Variants of a minibinder against a bacterial polyketide cyclase/dehydrase

Target, a bacterial polyketide cyclase/dehydrase: MWTTEYSAVADAAPEAVWAALRDLHSGVKLSDRSDTFELHGPFVVGTELSVTPAGQDTFRSKIVELDEPKVYADQTQFGELTLLFRHVLIPLEPGRTKVTHHLEISGPGSDDVGPELGPQISEDFPEAMADLFAAASSGSVPQGTPTP

Starting binder, 89 residues: GMTPYERRFAEKKERFIHLALKLMRHARRRFEERLRELIESGASDEAKEELTRAYLDRMRLLERLLARAEAATVDSDDPDPLDVFAFRR

A model of the two together, with the target as the first chain:
């Protein structure tokens, strides 16, 4: 088993961040480079998804943890490996949320390949999280806009 | 000779090719172990055929990932030509 995580603070309430996560995993891309999801049922634990990273094959995935607006996780089959992607939203203060993006690689050979595969997957986490934060803030008043 | 950018690209490409080959070896080893277990347990021909078909499907996926890694160049129109194992969420 190999694990990593990346955390950042959003200038958004947990519900706004959650809505962006739900949109993404329901098939609404956050950016041109986001994975394409297809949800094969209601947004609940046990529902299967198809995930197609840009320019790649489609993988099978399943929602395994869902506690709105605190935790969303799915797991994707990648050969003999299971890739668990977990998102944890912790409110810090009104309008600010700590978001943690966690990856766990398990299955046969994961101790051998995880240290090589894991960093390649997780190097995109800061950029993916920036896309999530942008989507969560899409209705916000622009910061620092002067009034005449 | 190479720029720092070209050196990083070449190193990343080598790592991706190596990783794809590793994944294929693990898939083959797991398949051989699982097939042996089915034979020893007296499993049906249908169970063994299903296992084999699943293995061949996984190997075809890994072969495509390997081919993408091998074909990647620093001059590609792809924004990230070595993003063959990326999952952007």
């Amino acid at each position: 088993m190999w694990t990593t995580e990346y955390s950042a603070v959003a200038d958004a309430a947990p519900e706004a961040v959650w809505a962006a996560l739900r949109d993404l995993h329901s098939g609404v891309k956050l950016s041109d480079r986001s994975d394409t999801f297809e949800l094969h049922g209601p947004f609940v634990v046990g529902t299967e998804l198809s995930v197609t990273p840009a320019g790649q094959d489609t993988f099978r995935s399943k929602i395994v943890e869902l506690d709105e607006p605190k935790v969303y996780a799915d797991q994707t089959q990648f050969g003999e490996l299971t890739l668990l992607f977990r998102h944890v939203l912790i409110p810090l203060e009104p309008g600010r949320t700590k978001v943690t993006h966690h990856l766990e690689i398990s299955g046969p050979g994961s101790d051998d390949v995880g240290p090589e595969l894991g960093p390649q997957i997780s190097e995109d986490f800061p950029e993916a999280m920036a896309d999530l934060f942008a989507a969560a803030s899409s209705g916000s008043v622009p910061q620092g806009t002067p009034t005449p | 000779g190479m720029t720092p950018y070209e050196r990083r690209f070449a190193e990343k490409k080598e790592r991706f090719i190596h990783l794809a080959l590793k994944l294929m070896r693990h898939a083959r080893r797991r398949f051989e172990e699982r097939l042996r277990e089915l034979i020893e347990s007296g499993a049906s021909d249908e169970a063994k055929e299903e296992l084999t078909r699943a293995y061949l499907d996984r190997m075809r996926l890994l072969e495509r990932l390997l081919a993408r890694a091998e074909a990647a160049t620093v001059d590609s129109d792809d924004p990230d030509p070595l993003d063959v194992f990326a999952f952007r969420r």

The target site has a hydrophobic centre (F59, F78, L83, F85, L117, I121) and many acidic residues, including D35, D57, E80, D112, E116 and D124. The binder meets it with two helices and a C-terminal loop. All structures and binding changes here are predictions, not laboratory measurements. Each mutation is made in the best binder so far, the parent sequence.

The R68H variant, modelled with the target, seems no different from the starting sequence as a binder. On helix 2, R68 hydrogen-bonds to the backbone of target G55 and lies against target Q56. Histidine makes no lasting contact, which suggests that these interactions add little. The parent keeps R68.

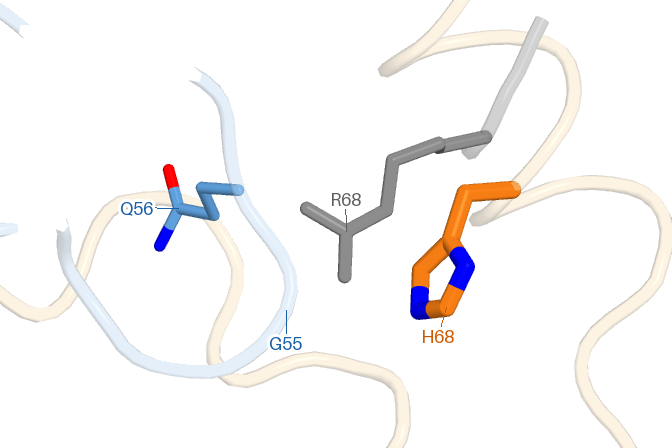
R68H near target G55 and Q56, with the old side chain gray, the new one orange and target residues blue. Throughout, dashed lines are the polar contacts of just the one model drawn; the text follows the consensus of the predictions, so the two can differ.

The R64Y variant is predicted to bind about as well as the parent sequence. R64, also on helix 2, forms a salt bridge with target D57, whereas tyrosine only grazes target G55. The charge pair appears dispensable in this background, but the mutation gains nothing and is set aside.

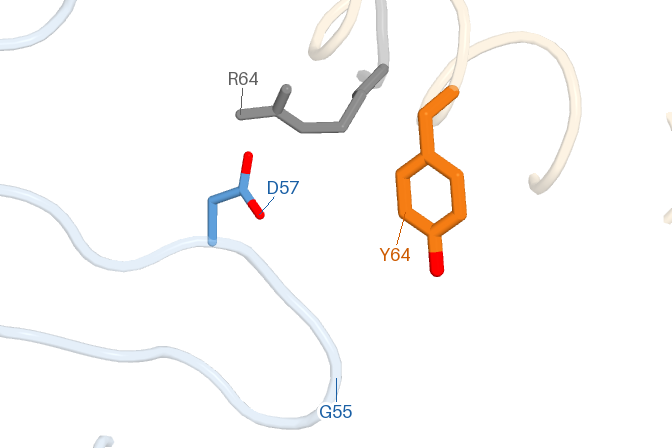
R64Y with target G55 and D57.

Once F87M is made, the predicted interaction is strengthened. In the binder's loop, F87 sits among target P53, F59, F78, L83, F85 and I121. Methionine retains these contacts except for P53 and F78. A flexible hydrophobic chain may settle more easily here, though the contacts alone do not explain the gain. F87M enters the parent sequence.

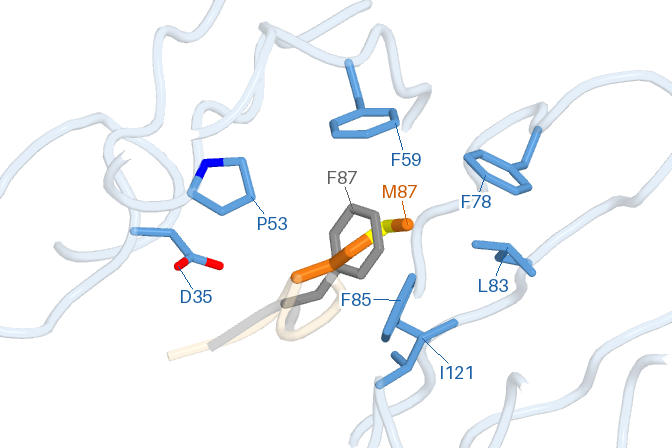
F87M among target P53, F59, F78, L83, F85 and I121.

In the modelled complex, K22V seems to leave binding unchanged. On helix 1, K22 forms salt bridges with target D112 and E116. Valine merely rests against E116, and the bridge from binder K12 to target E123 also disappears. These charge pairs may contribute little, perhaps because water competes for them. K22 stays.

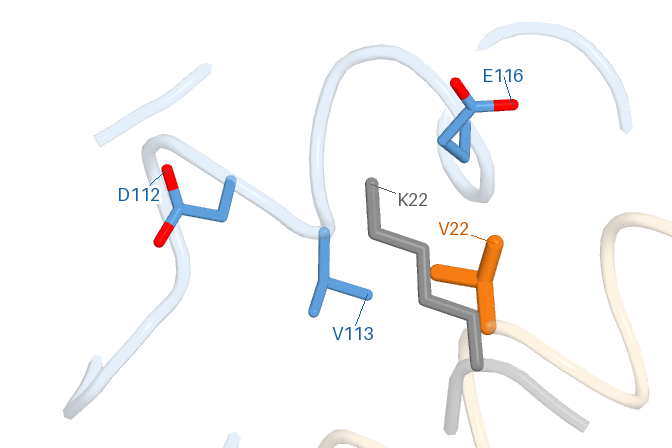
K22V with target D112, V113 and E116.

The F16A variant is predicted to bind more avidly than the parent sequence. The ring of F16, on helix 1, lies against target Q120, which alanine scarcely reaches. No new contact accounts for the improvement; one possibility is that a bulky ring fits poorly beside this polar residue. F16A is carried forward with F87M.

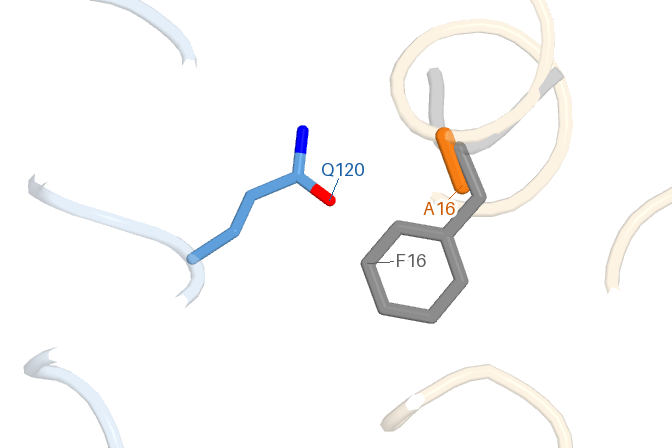
F16A beside target Q120.

With L19R, the predicted interaction is severely undermined. L19, on helix 1, nestles against target E116, L117 and Q120, and the arginine variant cannot be placed reliably on the target. A long, charged side chain probably cannot occupy this close-packed spot beside target L117, even with an acidic neighbour. The parent keeps L19.

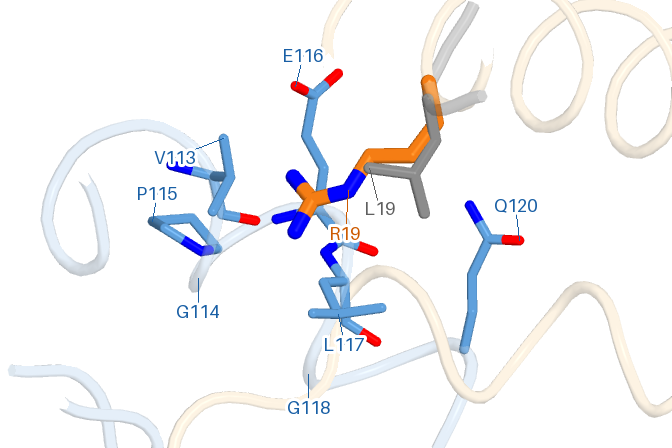
L19R laid onto the parent's pose, with target residues including V113, E116, L117 and Q120.

The R15H variant, modelled with the target, is seemingly a weaker binder. At this helix 1 position, both arginine and histidine only brush target Q120. Elsewhere, binder K22 loses contact with target V113, but so small a change does not clearly explain the result. R15 is retained.

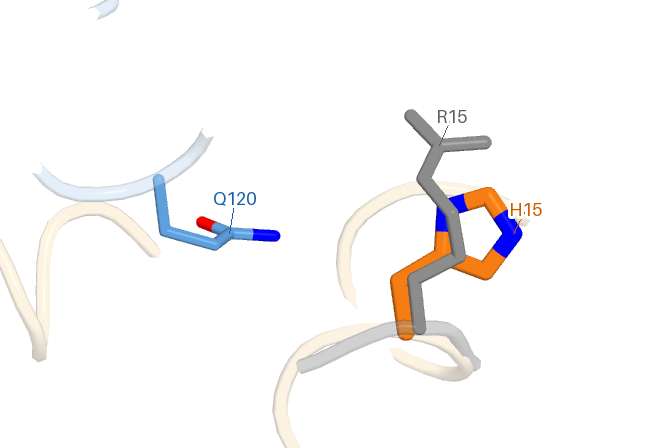
R15H beside target Q120.

The A86Q variant is expected to bind about as well as the parent sequence. The loop alanine touches the target only lightly, while glutamine hydrogen-bonds to target E123 and lies against target D124. However, neighbouring binder M87 loses contact with target I121, which may offset the additions. A86 stays.

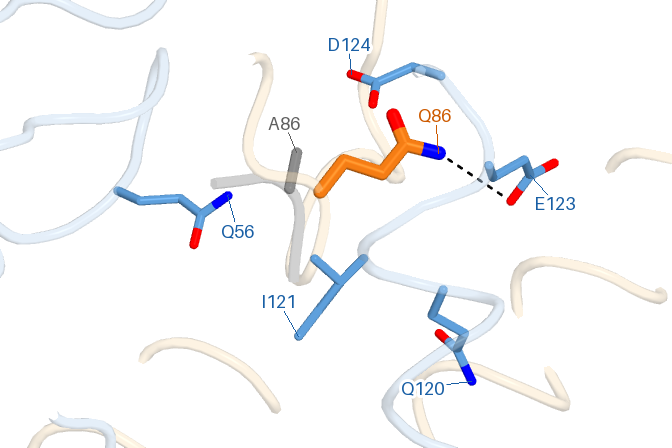
A86Q with target Q56, Q120, I121, E123 and D124.

Once F85W is made in the binder's loop, the predicted interaction is preserved. Phenylalanine contacts target L117 and Q120; tryptophan keeps Q120 and trades L117 for target F78. Binder R88 gains contact with target A128, while binder D83 loses a backbone hydrogen bond to target Q56. The exchanges appear to balance, and the mutation is not kept.

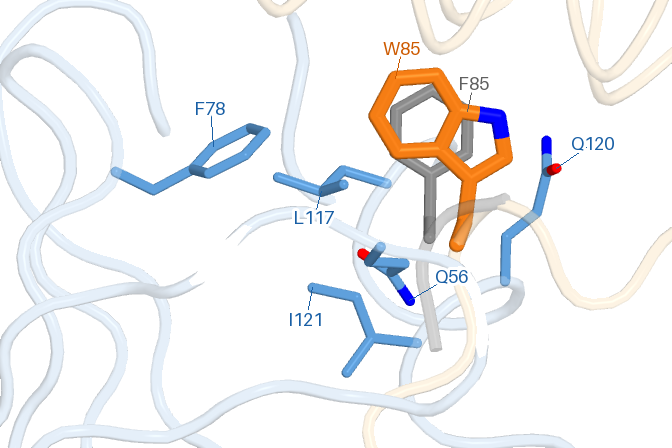
Binder F85W with target Q56, F78, L117, Q120 and I121.

In complex with the target, the K22R variant is predicted to be a weaker binder. Arginine keeps lysine's salt bridges to target D112 and E116 but no longer packs closely against either. Since valine is tolerated and does rest against E116, fit may matter more than charge here. The parent keeps K22.

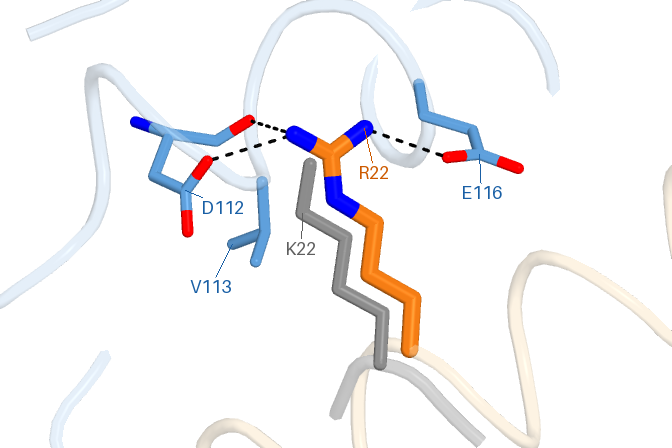
K22R with target D112, V113 and E116.

The M87F variant is expected to bind about as well as the parent sequence. The restored ring keeps methionine's contacts with target F59, L83 and I121 and adds target P53 and F85. Methionine's earlier advantage does not reappear now that F16A is present, so the pocket seems to accept either side chain. M87 stays.

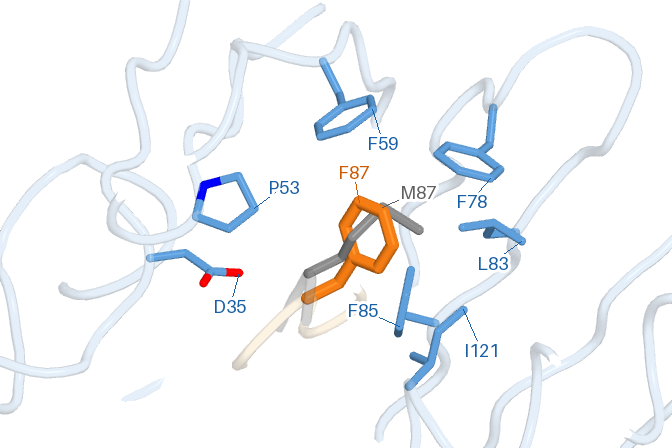
M87F among target P53, F59, F78, L83, F85 and I121.

When R64Y is made in the F16A/F87M parent, the predicted interaction is undermined. Tyrosine replaces the salt bridge to target D57 with a hydrogen bond to the backbone of target G55, and binder R30 loses its packing against target E80. The same mutation is neutral in the starting sequence, so the value of the bridge may depend on the background. R64 is retained.

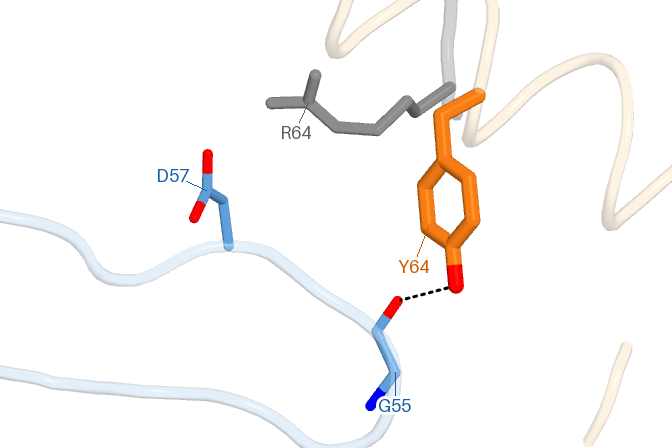
R64Y with target G55 and D57.

The R58F variant, modelled with the target, is seemingly a much stronger binder. On helix 2, both side chains lie against target F78 and G79. With phenylalanine, binder L62 also reaches target F78, and binder R64 packs against target D57. An aromatic ring probably suits this nonpolar patch better than a charged group and may seat the helix more closely. R58F joins the parent sequence.

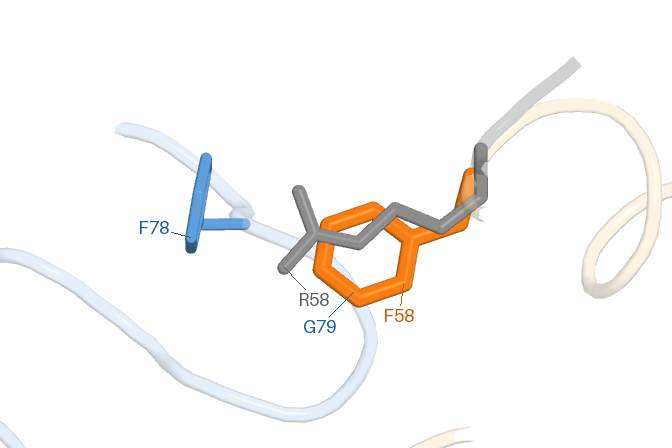
R58F beside target F78 and G79.

The D80Y variant is predicted to bind more avidly than the parent sequence. In the binder's loop, D80 has no stable partner on the target. Tyrosine hydrogen-bonds to target D32 and lies against target R33. Binder D83 also gains a salt bridge to R33, and binder M87 gains contact with target P53 and a backbone hydrogen bond to target I121. Tyrosine may anchor the loop while removing a negative charge near an acidic surface. D80Y is carried forward.

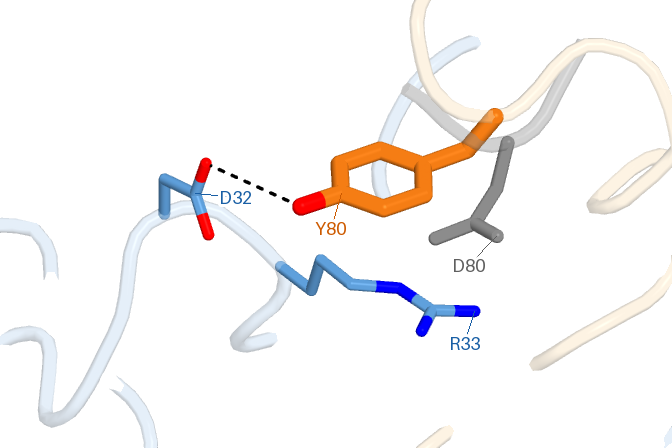
D80Y with target D32 and R33.

With R29Y, the predicted interaction remains as in the parent sequence. On helix 1, R29 only skims target D112, and tyrosine finds no steady contact. The position appears peripheral, and R29 stays.

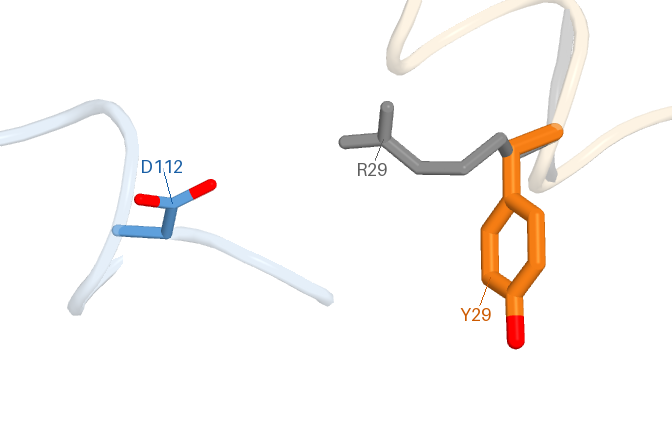
R29Y near target D112.

The L19V variant, modelled in the complex, seems no different as a binder. Valine keeps leucine's contacts with target E116 and L117 but loses target Q120, while binder L23 now reaches L117. Together with L19R, this suggests that the position tolerates a smaller nonpolar side chain far better than a long, charged one. The parent keeps L19.

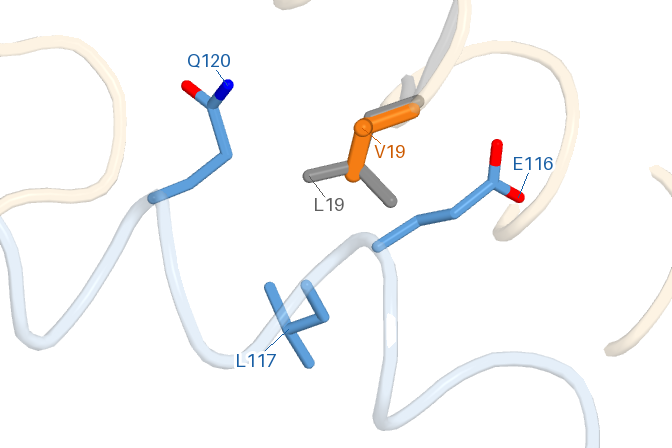
L19V with target E116, L117 and Q120.

The best design in the series is F16A/R58F/D80Y/F87M, predicted to bind far better than the starting sequence: GMTPYERRFAEKKERAIHLALKLMRHARRRFEERLRELIESGASDEAKEELTRAYLDFMRLLERLLARAEAATVDSDDPYPLDVFAMRR

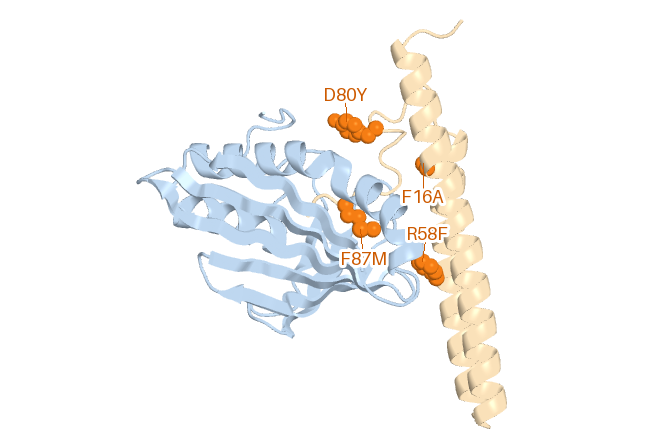
The final complex, with the target pale blue, the binder pale orange and the F16A/R58F/D80Y/F87M side chains as orange spheres.

Against this target, the predictions favor nonpolar side chains over the hydrophobic centre. Binder position 58 is predicted to do much better with phenylalanine than arginine against target F78 and G79. Position 87 takes methionine or phenylalanine in the pocket lined by target F59, L83 and I121, and position 19 takes leucine or valine against target L117. Around these, the predictions favor a small residue at 16, tyrosine at 80 beside target D32 and R33, and arginine at 64 opposite target D57. Binder R88 and R89 form salt bridges to target D124 and to D35 and D74, respectively, although no variant tests them.

The main thing to avoid is arginine at binder position 19, followed by arginine at 22, histidine at 15 and tyrosine at 64. Larger side chains at binder positions 85 and 86 bring no predicted gain. Despite the many acidic residues at the site, the predictions suggest that positive charge is no substitute for a good nonpolar fit.